Mutating a minibinder against a bacterial RNA-binding protein

Target, a bacterial RNA-binding protein: MDDEKDVRIDKWLWAARFFKTRSIAAQAVTGGKVHGNGVRVKPSRNVQLGDILTIRCGDWQYVVAVRGISSRRGPAAEARKLYEETAESVNTRERQREDRRLLGPGPIAPSGRPSKRDRRLIRSFTGKEE

Starting minibinder: MSKEEFYRRRARINFYYLEKYNAANRALYEEEKRDPDSPLAKRLRREIAETYRAWQEALRRLREEARAQQ

Predicted structure:
């Protein structure tokens, strides 16, 4: 049982394979692309088990719970053990991918917005509840 | 309440409800392919809504406890 402590969120995002490099992950955090428990996170913030993270990667959005803390970037299968994604986040992203394949390039703007249920979950962690 | 205790309790709440929320959502996804208007689909939608509500209530209570002990 090897629990890592005090892993910065930018390193965790890289270890979990949401971003190709730690530098890109840090830029995403600084740019407001990552929220933790409804609040924009600072790059210096350490991840905690059970954090609900909203992560924007380009046009895609992921809503995940942190299930493991690691500073190491292993293969994709190991990286997937570090988090559990909400079922609606998965379904929304898959639906968006299928829409783009069927519709092709055109005037229809891609939507990276979370599902209604994911928005409710995200809102529960926002400052509106403060 | 200490930061460590708050994080631990929040994690317990989030893991407990996320598991229930995802299980019900996956079940609903499969049932909607079969029959979106079945009694099972309707029951699963209610279960998802109730799970979400209980989840938010648990987090609200935790935050209130944390503030009361500061």
């Amino acid at each position: 049982m090897d629990d890592e402590k005090d892993v910065r969120i930018d390193k965790w995002l890289w270890a979990a394979r949401f971003f190709k490099t730690r530098s890109i992950a840090a830029q995403a955090v600084t740019g407001g692309k990552v929220h933790g428990n409804g609040v924009r996170v600072k790059p210096s913030r350490n991840v905690q088990l059970g954090d609900i993270l909203t992560i924007r990667c380009g046009d895609w959005q992921y809503v995940v719970a942190v299930r493991g803390i690691s500073s190491r970037r292993g293969p994709a299968a190991e990286a997937r053990k570090l988090y559990e994604e909400t079922a609606e986040s998965v379904n929304t992203r898959e639906r968006q991918r299928e829409d783009r394949r069927l519709l092709g390039p055109g005037p229809i703007a891609p939507s990276g917005r979370p599902s209604k249920r994911d928005r409710r979950l995200i809102r529960s962690f926002t400052g509106k509840e403060e | 309440m200490s930061k460590e205790e708050f994080y631990r309790r929040r994690a317990r709440i989030n893991f407990y409800y996320l598991e229930k929320y995802n299980a019900a959502n996956r079940a609903l996804y499969e049932e909607e392919k079969r029959d979106p208007d079945s009694p099972l689909a309707k029951r699963l939608r209610r279960e998802i809504a109730e799970t979400y509500r209980a989840w938010q209530e648990a987090l609200r209570r935790l935050r209130e406890e944390a503030r009361a002990q500061q």

Every structure and binding outcome here is a computed prediction; none has been measured.

Mutant 1. What happens when the binder's asparagine 25, in its first helix, changes to valine? Result: The mutation is predicted to stabilize the complex, and this becomes the working design. Asn25 only grazes the target's Ala87, Glu88 and Arg117, whereas valine rests against Ala87 and Glu88. A compact nonpolar group probably suits this helical surface better than an amide.

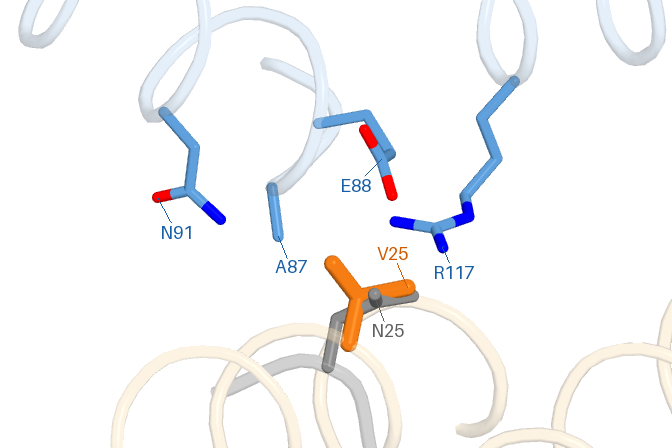
Asparagine 25 (old side chain, gray) to valine (new, orange), with target residues Ala87, Glu88, Asn91 and Arg117 in blue. Each close-up shows one of several predicted models, with close polar atoms joined by dashes; the text counts only contacts that most of the models share.

Mutant 2. How does the binder fare with phenylalanine 15 to tryptophan and glutamine 56 to leucine? Result: The modelled interface deteriorates sharply, and no reliable binding position emerges. In the working design, Phe15 lies against the target's Gly50, Val66 and Arg67, and Gln56 against Ser124. Tryptophan may be too bulky, but either mutation could be responsible.

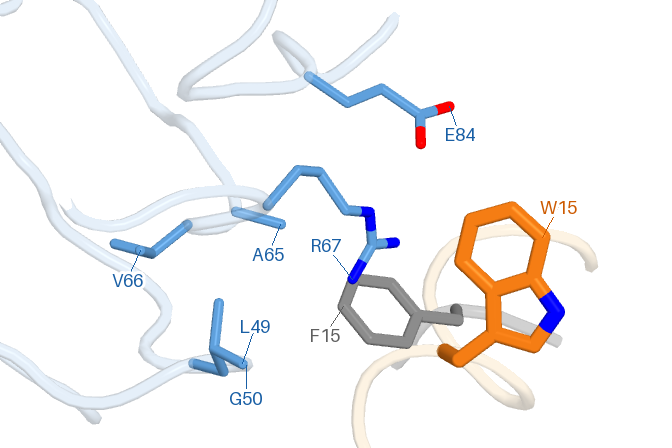
Phenylalanine 15 to tryptophan, near target Gly50, Val66 and Arg67.

Mutant 3. What about glutamine 56 to methionine, in the second helix? Result: This is predicted to destabilize the complex. Glutamine touches the target's Ser124, while methionine keeps no consistent contact. The polar amide may be the better neighbor for serine.

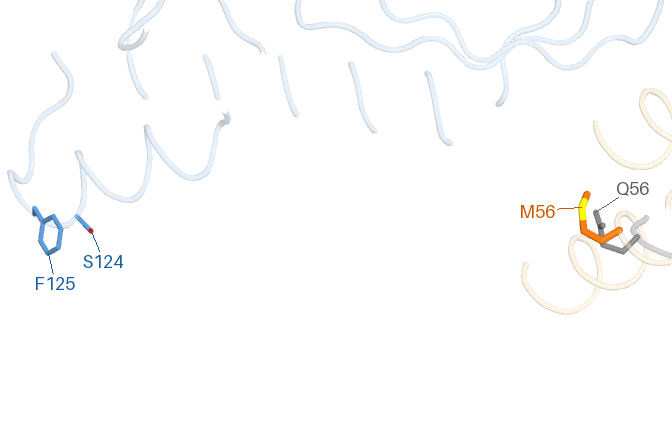
Glutamine 56 to methionine, near target Ser124 and Phe125.

Mutant 4. What follows from phenylalanine 15 to proline? Result: The complex is predicted to be greatly destabilized, with the binder's placement left uncertain. Proline removes the ring that covers the target's Gly50, Val66 and Arg67. It also lacks a backbone NH, so it may disrupt the first helix.

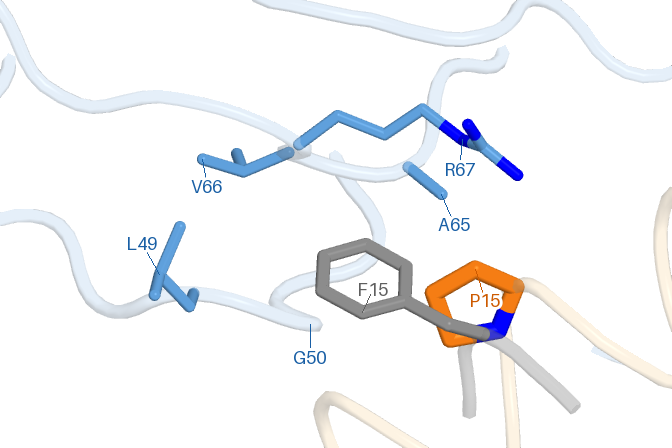
Phenylalanine 15 to proline, near target Gly50, Val66 and Arg67.

Mutant 5. How do leucine 18 to tyrosine and glutamine 56 to tyrosine perform together? Result: The modelled interface deteriorates severely, leaving no dependable docking. The large rings replace side chains that meet the target's Glu84 and Thr86 (Leu18) and Ser124 (Gln56). Crowding at either site is plausible.

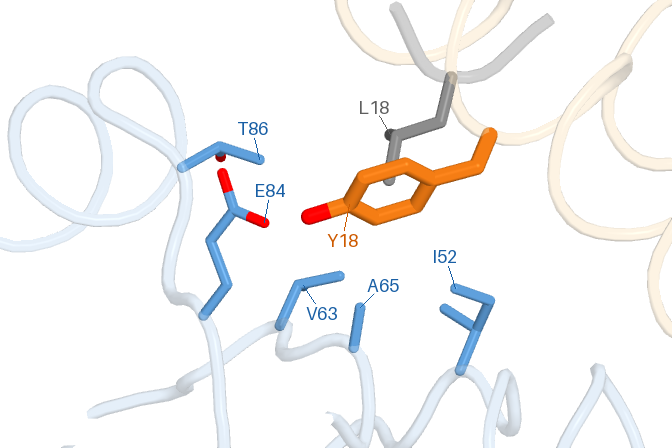
Leucine 18 to tyrosine, near target Ile52, Glu84 and Thr86.

Mutant 6. What is the effect of alanine 11 to valine with leucine 18 to arginine? Result: The pair is predicted to destabilize the complex strongly, and the binder cannot be placed with confidence. Ala11 just brushes the target's Leu49 and Gly50, where a branched side chain may not fit. Arginine could instead spoil leucine's nonpolar fit against Glu84 and Thr86.

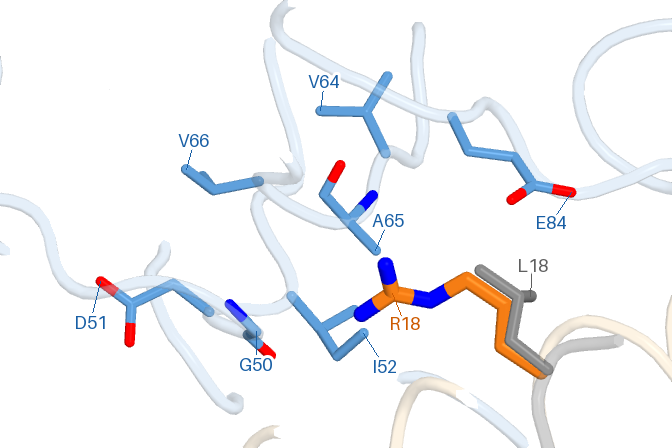
Leucine 18 to arginine, overlaid on the working design's pose, near target Ile52, Ala65 and Glu84.

Mutant 7. Where does arginine 26 to methionine lead? Result: The modelled interface deteriorates. Methionine leans on the target's Ala87, while arginine only skims Ala87 and Glu84. The closer contact may not make up for losing a positive charge near Glu84.

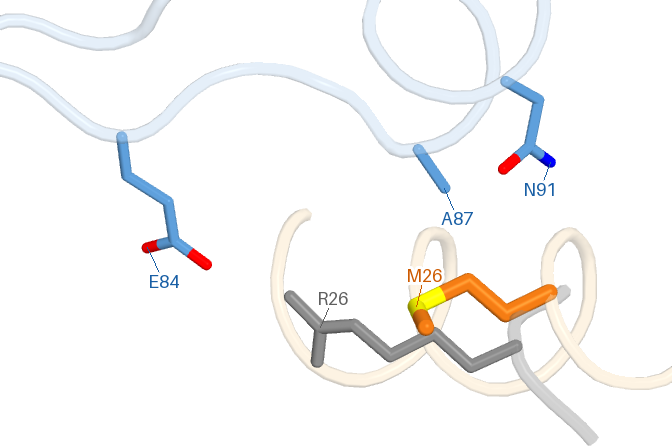
Arginine 26 to methionine, near target Glu84, Ala87 and Asn91.

Mutant 8. What comes of tyrosine 7 to histidine? Result: Predicted stability is essentially unchanged, so the working design keeps tyrosine. Both rings sit against the target's Gln48, suggesting that a smaller ring serves about as well.

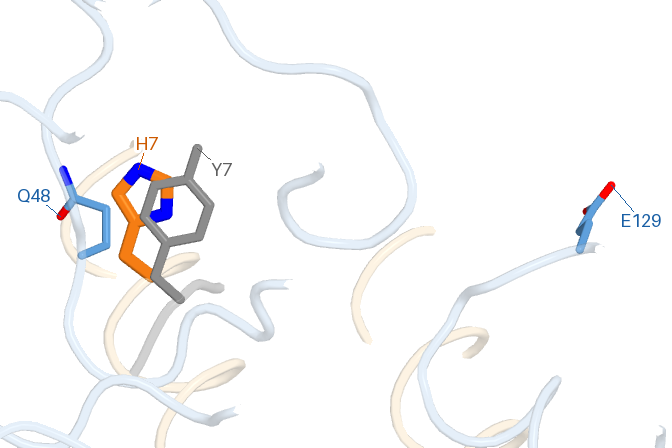
Tyrosine 7 to histidine, near target Gln48 and Glu129.

Mutant 9. How does the complex respond to phenylalanine 15 to histidine plus tyrosine 21 to lysine? Result: A large destabilization is predicted, with no trustworthy arrangement of the two proteins. Tyr21 has only glancing contact with the target's Glu88 and Arg117. A more polar ring beside Gly50 and Val66 is therefore the likelier cause, though neither mutation is tested alone.

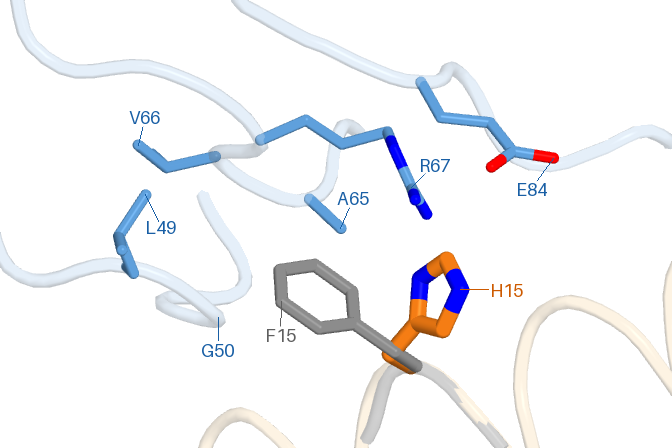
Phenylalanine 15 to histidine, overlaid on the working design's pose, near target Gly50, Val66 and Arg67.

Mutant 10. What does isoleucine 48 to valine do in the binder's second helix? Result: The modelled interface improves, and Val48 joins the working design. Neither side chain holds a steady contact with the target here, but the binder's Tyr21 gains a hydrogen bond to the target's Glu88. The benefit may be indirect, through a small shift in helix packing.

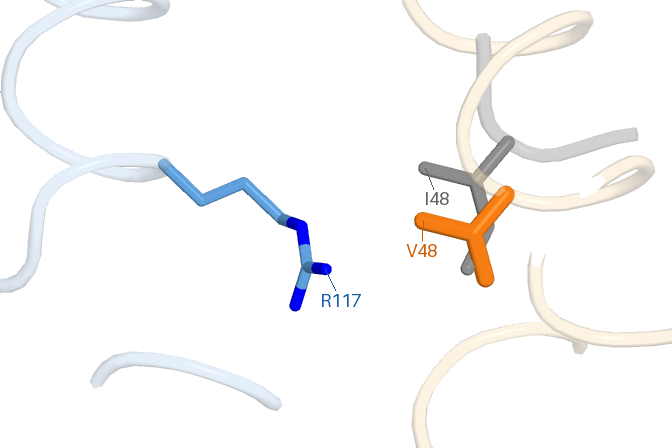
Isoleucine 48 to valine, near target Arg117.

Mutant 11. What changes with tyrosine 52 to histidine? Result: The modelled interface holds about level, and tyrosine stays. In this working design Tyr52 scarcely reaches the target's Arg120. Histidine hydrogen-bonds to that residue's backbone and touches Leu121, yet these contacts bring no clear predicted gain.

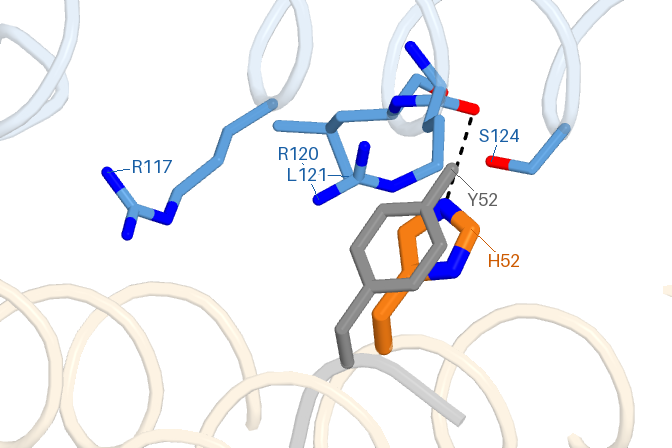
Tyrosine 52 to histidine, near target Arg120 and Leu121.

Mutant 12. What is the outcome of phenylalanine 15 to aspartate with arginine 26 to isoleucine? Result: The modelled interface deteriorates drastically, and the docking becomes unreliable. Aspartate puts a charge where a nonpolar ring meets the target's Gly50, Val66 and Arg67, while isoleucine removes the charge near Ala87. Both could contribute.

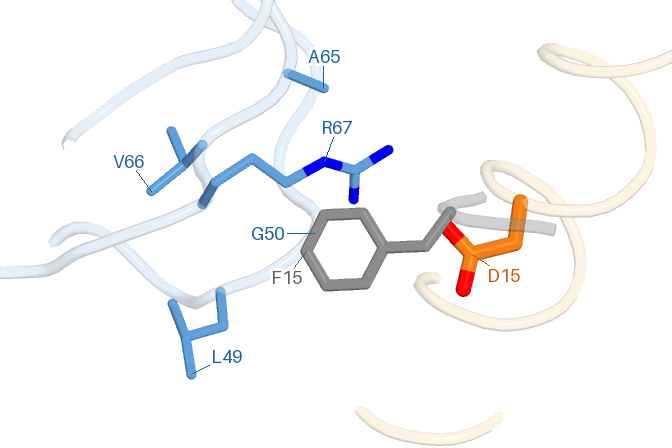
Phenylalanine 15 to aspartate, near target Gly50, Val66 and Arg67.

Mutant 13. How does the binder's valine 48 to threonine compare? Result: The mutation is predicted to be roughly neutral, and valine is retained. The two side chains are similar in shape and neither consistently touches the target, so size may matter more than polarity here.

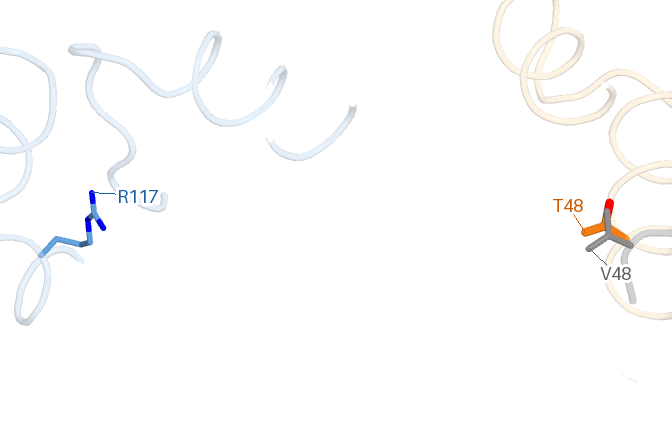
Valine 48 to threonine, near target Arg117.

Mutant 14. What does glutamine 56 to methionine do now that the binder carries Val48? Result: It is again predicted to destabilize the complex. This time glutamine has no lasting contact, while methionine reaches the target's Leu121 and Ser124. The hydrogen bond from binder Tyr21 to target Glu88 disappears, so the new packing may come with an unfavorable shift elsewhere.

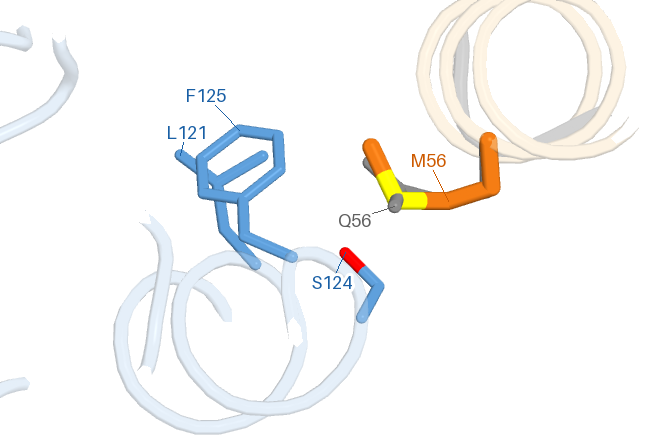
Glutamine 56 to methionine, near target Leu121, Ser124 and Phe125.

Mutant 15. What happens with tyrosine 7 to arginine and glutamine 56 to valine? Result: The modelled interface deteriorates markedly. Arg7 still meets the target's Gln48, and Val56 touches Ser124. The binder's Asn14 gains contact with target Phe125, its Arg26 forms a salt bridge with Glu84, and its Tyr21 trades the hydrogen bond to Glu88 for packing. These contacts do not explain so large a loss.

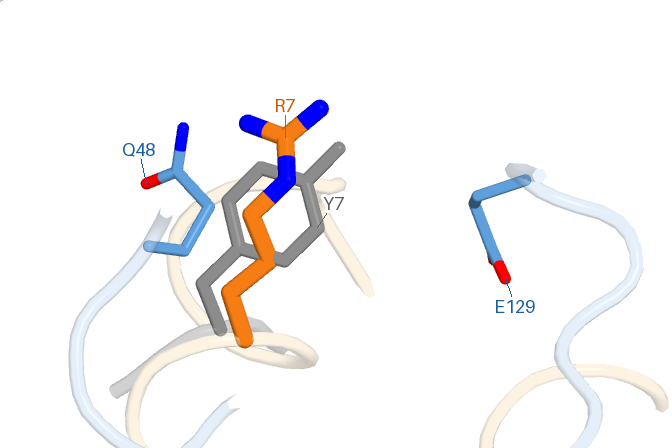
Tyrosine 7 to arginine, near target Gln48 and Glu129.

Mutant 16. How do valine 25 to alanine and tyrosine 29 to isoleucine work out? Result: Predicted stability hardly moves, and neither is adopted. Alanine gives up most of valine's contact with the target's Ala87 and Glu88. Isoleucine keeps tyrosine's contact with Asn91 and adds Ala87, while binder Tyr52 picks up target Ser124. Gains and losses may cancel.

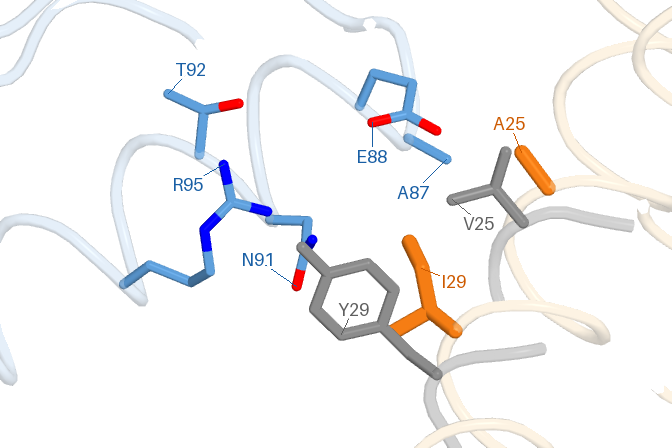
Valine 25 to alanine and tyrosine 29 to isoleucine, near target Ala87, Glu88 and Asn91.

Mutant 17. What follows from tyrosine 21 to serine with glutamate 57 to aspartate? Result: The pair is predicted to stabilize the complex, and both enter the working design. Serine loses the hydrogen bond to the target's Glu88, and position 57 has no regular contact before or after. However, binder Tyr52 now meets Glu88, and binder Arg10 and Asn14 meet target Phe125. Removing the ring may let the helices settle closer to the target, although the credit cannot be divided between the mutations.

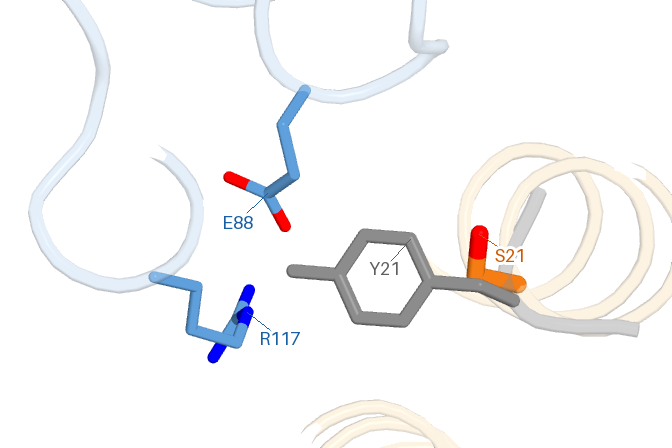
Tyrosine 21 to serine, near target Glu88 and Arg117.

Mutant 18. What is the effect of arginine 26 to tyrosine? Result: Strong destabilization is predicted, and the binder finds no convincing position. Arginine only lightly touches the target's Glu84 and Ala87. As with methionine, the lost charge may matter, and a rigid ring could add crowding.

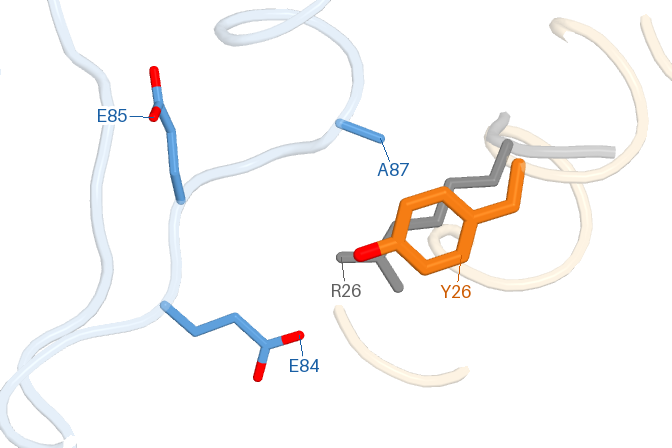
Arginine 26 to tyrosine, overlaid on the working design's pose, near target Glu84, Glu85 and Ala87.

Mutant 19. How does the binder fare with arginine 26 to serine and leucine 59 to phenylalanine? Result: The modelled interface deteriorates greatly, and its geometry is left in doubt. Serine removes the charge near the target's Glu84, and phenylalanine adds bulk where leucine fits against Phe125. Either could account for the loss.

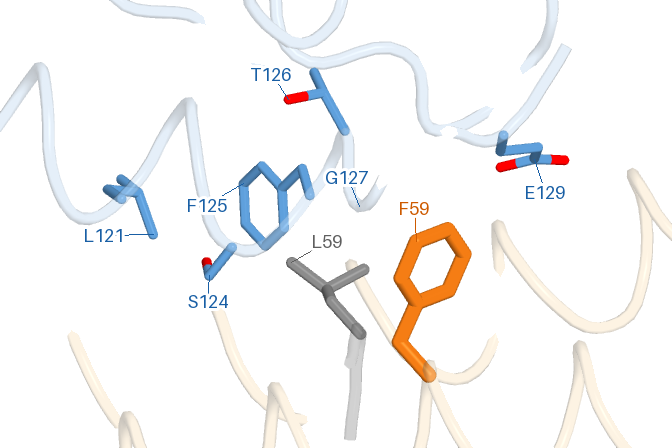
Leucine 59 to phenylalanine, near target Leu121, Ser124 and Phe125.

The best design overall is mutant 17, which carries asparagine 25 to valine, isoleucine 48 to valine, tyrosine 21 to serine and glutamate 57 to aspartate. Its interface is modelled with confidence, and its complex is predicted to be far more stable than the starting one.

Final minibinder: MSKEEFYRRRARINFYYLEKSNAAVRALYEEEKRDPDSPLAKRLRREVAETYRAWQDALRRLREEARAQQ

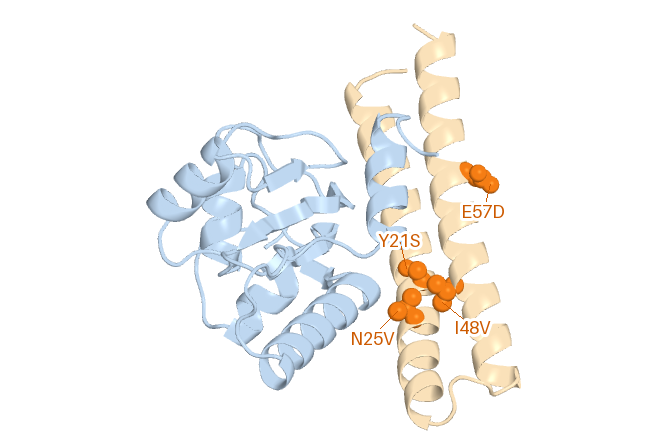
The final complex, with the target pale blue, the binder pale orange and the mutated side chains as orange spheres.

On the binder's first helix, the predictions favor phenylalanine at 15, against the target's Leu49, Gly50, Val66 and Arg67, and leucine at 18, against Glu84 and Thr86. They also favor compact, nonpolar valine at 25, on Ala87 and Glu88, and arginine at 26, near Glu84. Serine at 21 does well when paired with Asp57, and position 7 accepts tyrosine or histidine. Three polar anchors are never varied: binder Arg10 forms a salt bridge with target Asp51, Asn14 hydrogen-bonds to the Gly50 backbone, and Asn22 to Glu84 and the backbone of Glu85 and Ala87.

On the second helix, the predictions favor valine or threonine at 48, near the target's Arg117, and tyrosine or histidine at 52, near Leu121. They prefer glutamine at 56, which in the final model hydrogen-bonds to the target's Arg120 backbone. The binder's nonpolar Trp55 and Leu59 cover target Leu121 and Phe125, and its Arg63 forms a salt bridge with Glu129.

The predictions weigh against proline at 15, methionine at 56, and methionine or tyrosine at 26. Every other mutant that replaces Phe15, Leu18, Arg26, Gln56 or Leu59 also fares poorly, although those mutations come in pairs. Added contacts alone do not ensure a more stable predicted complex.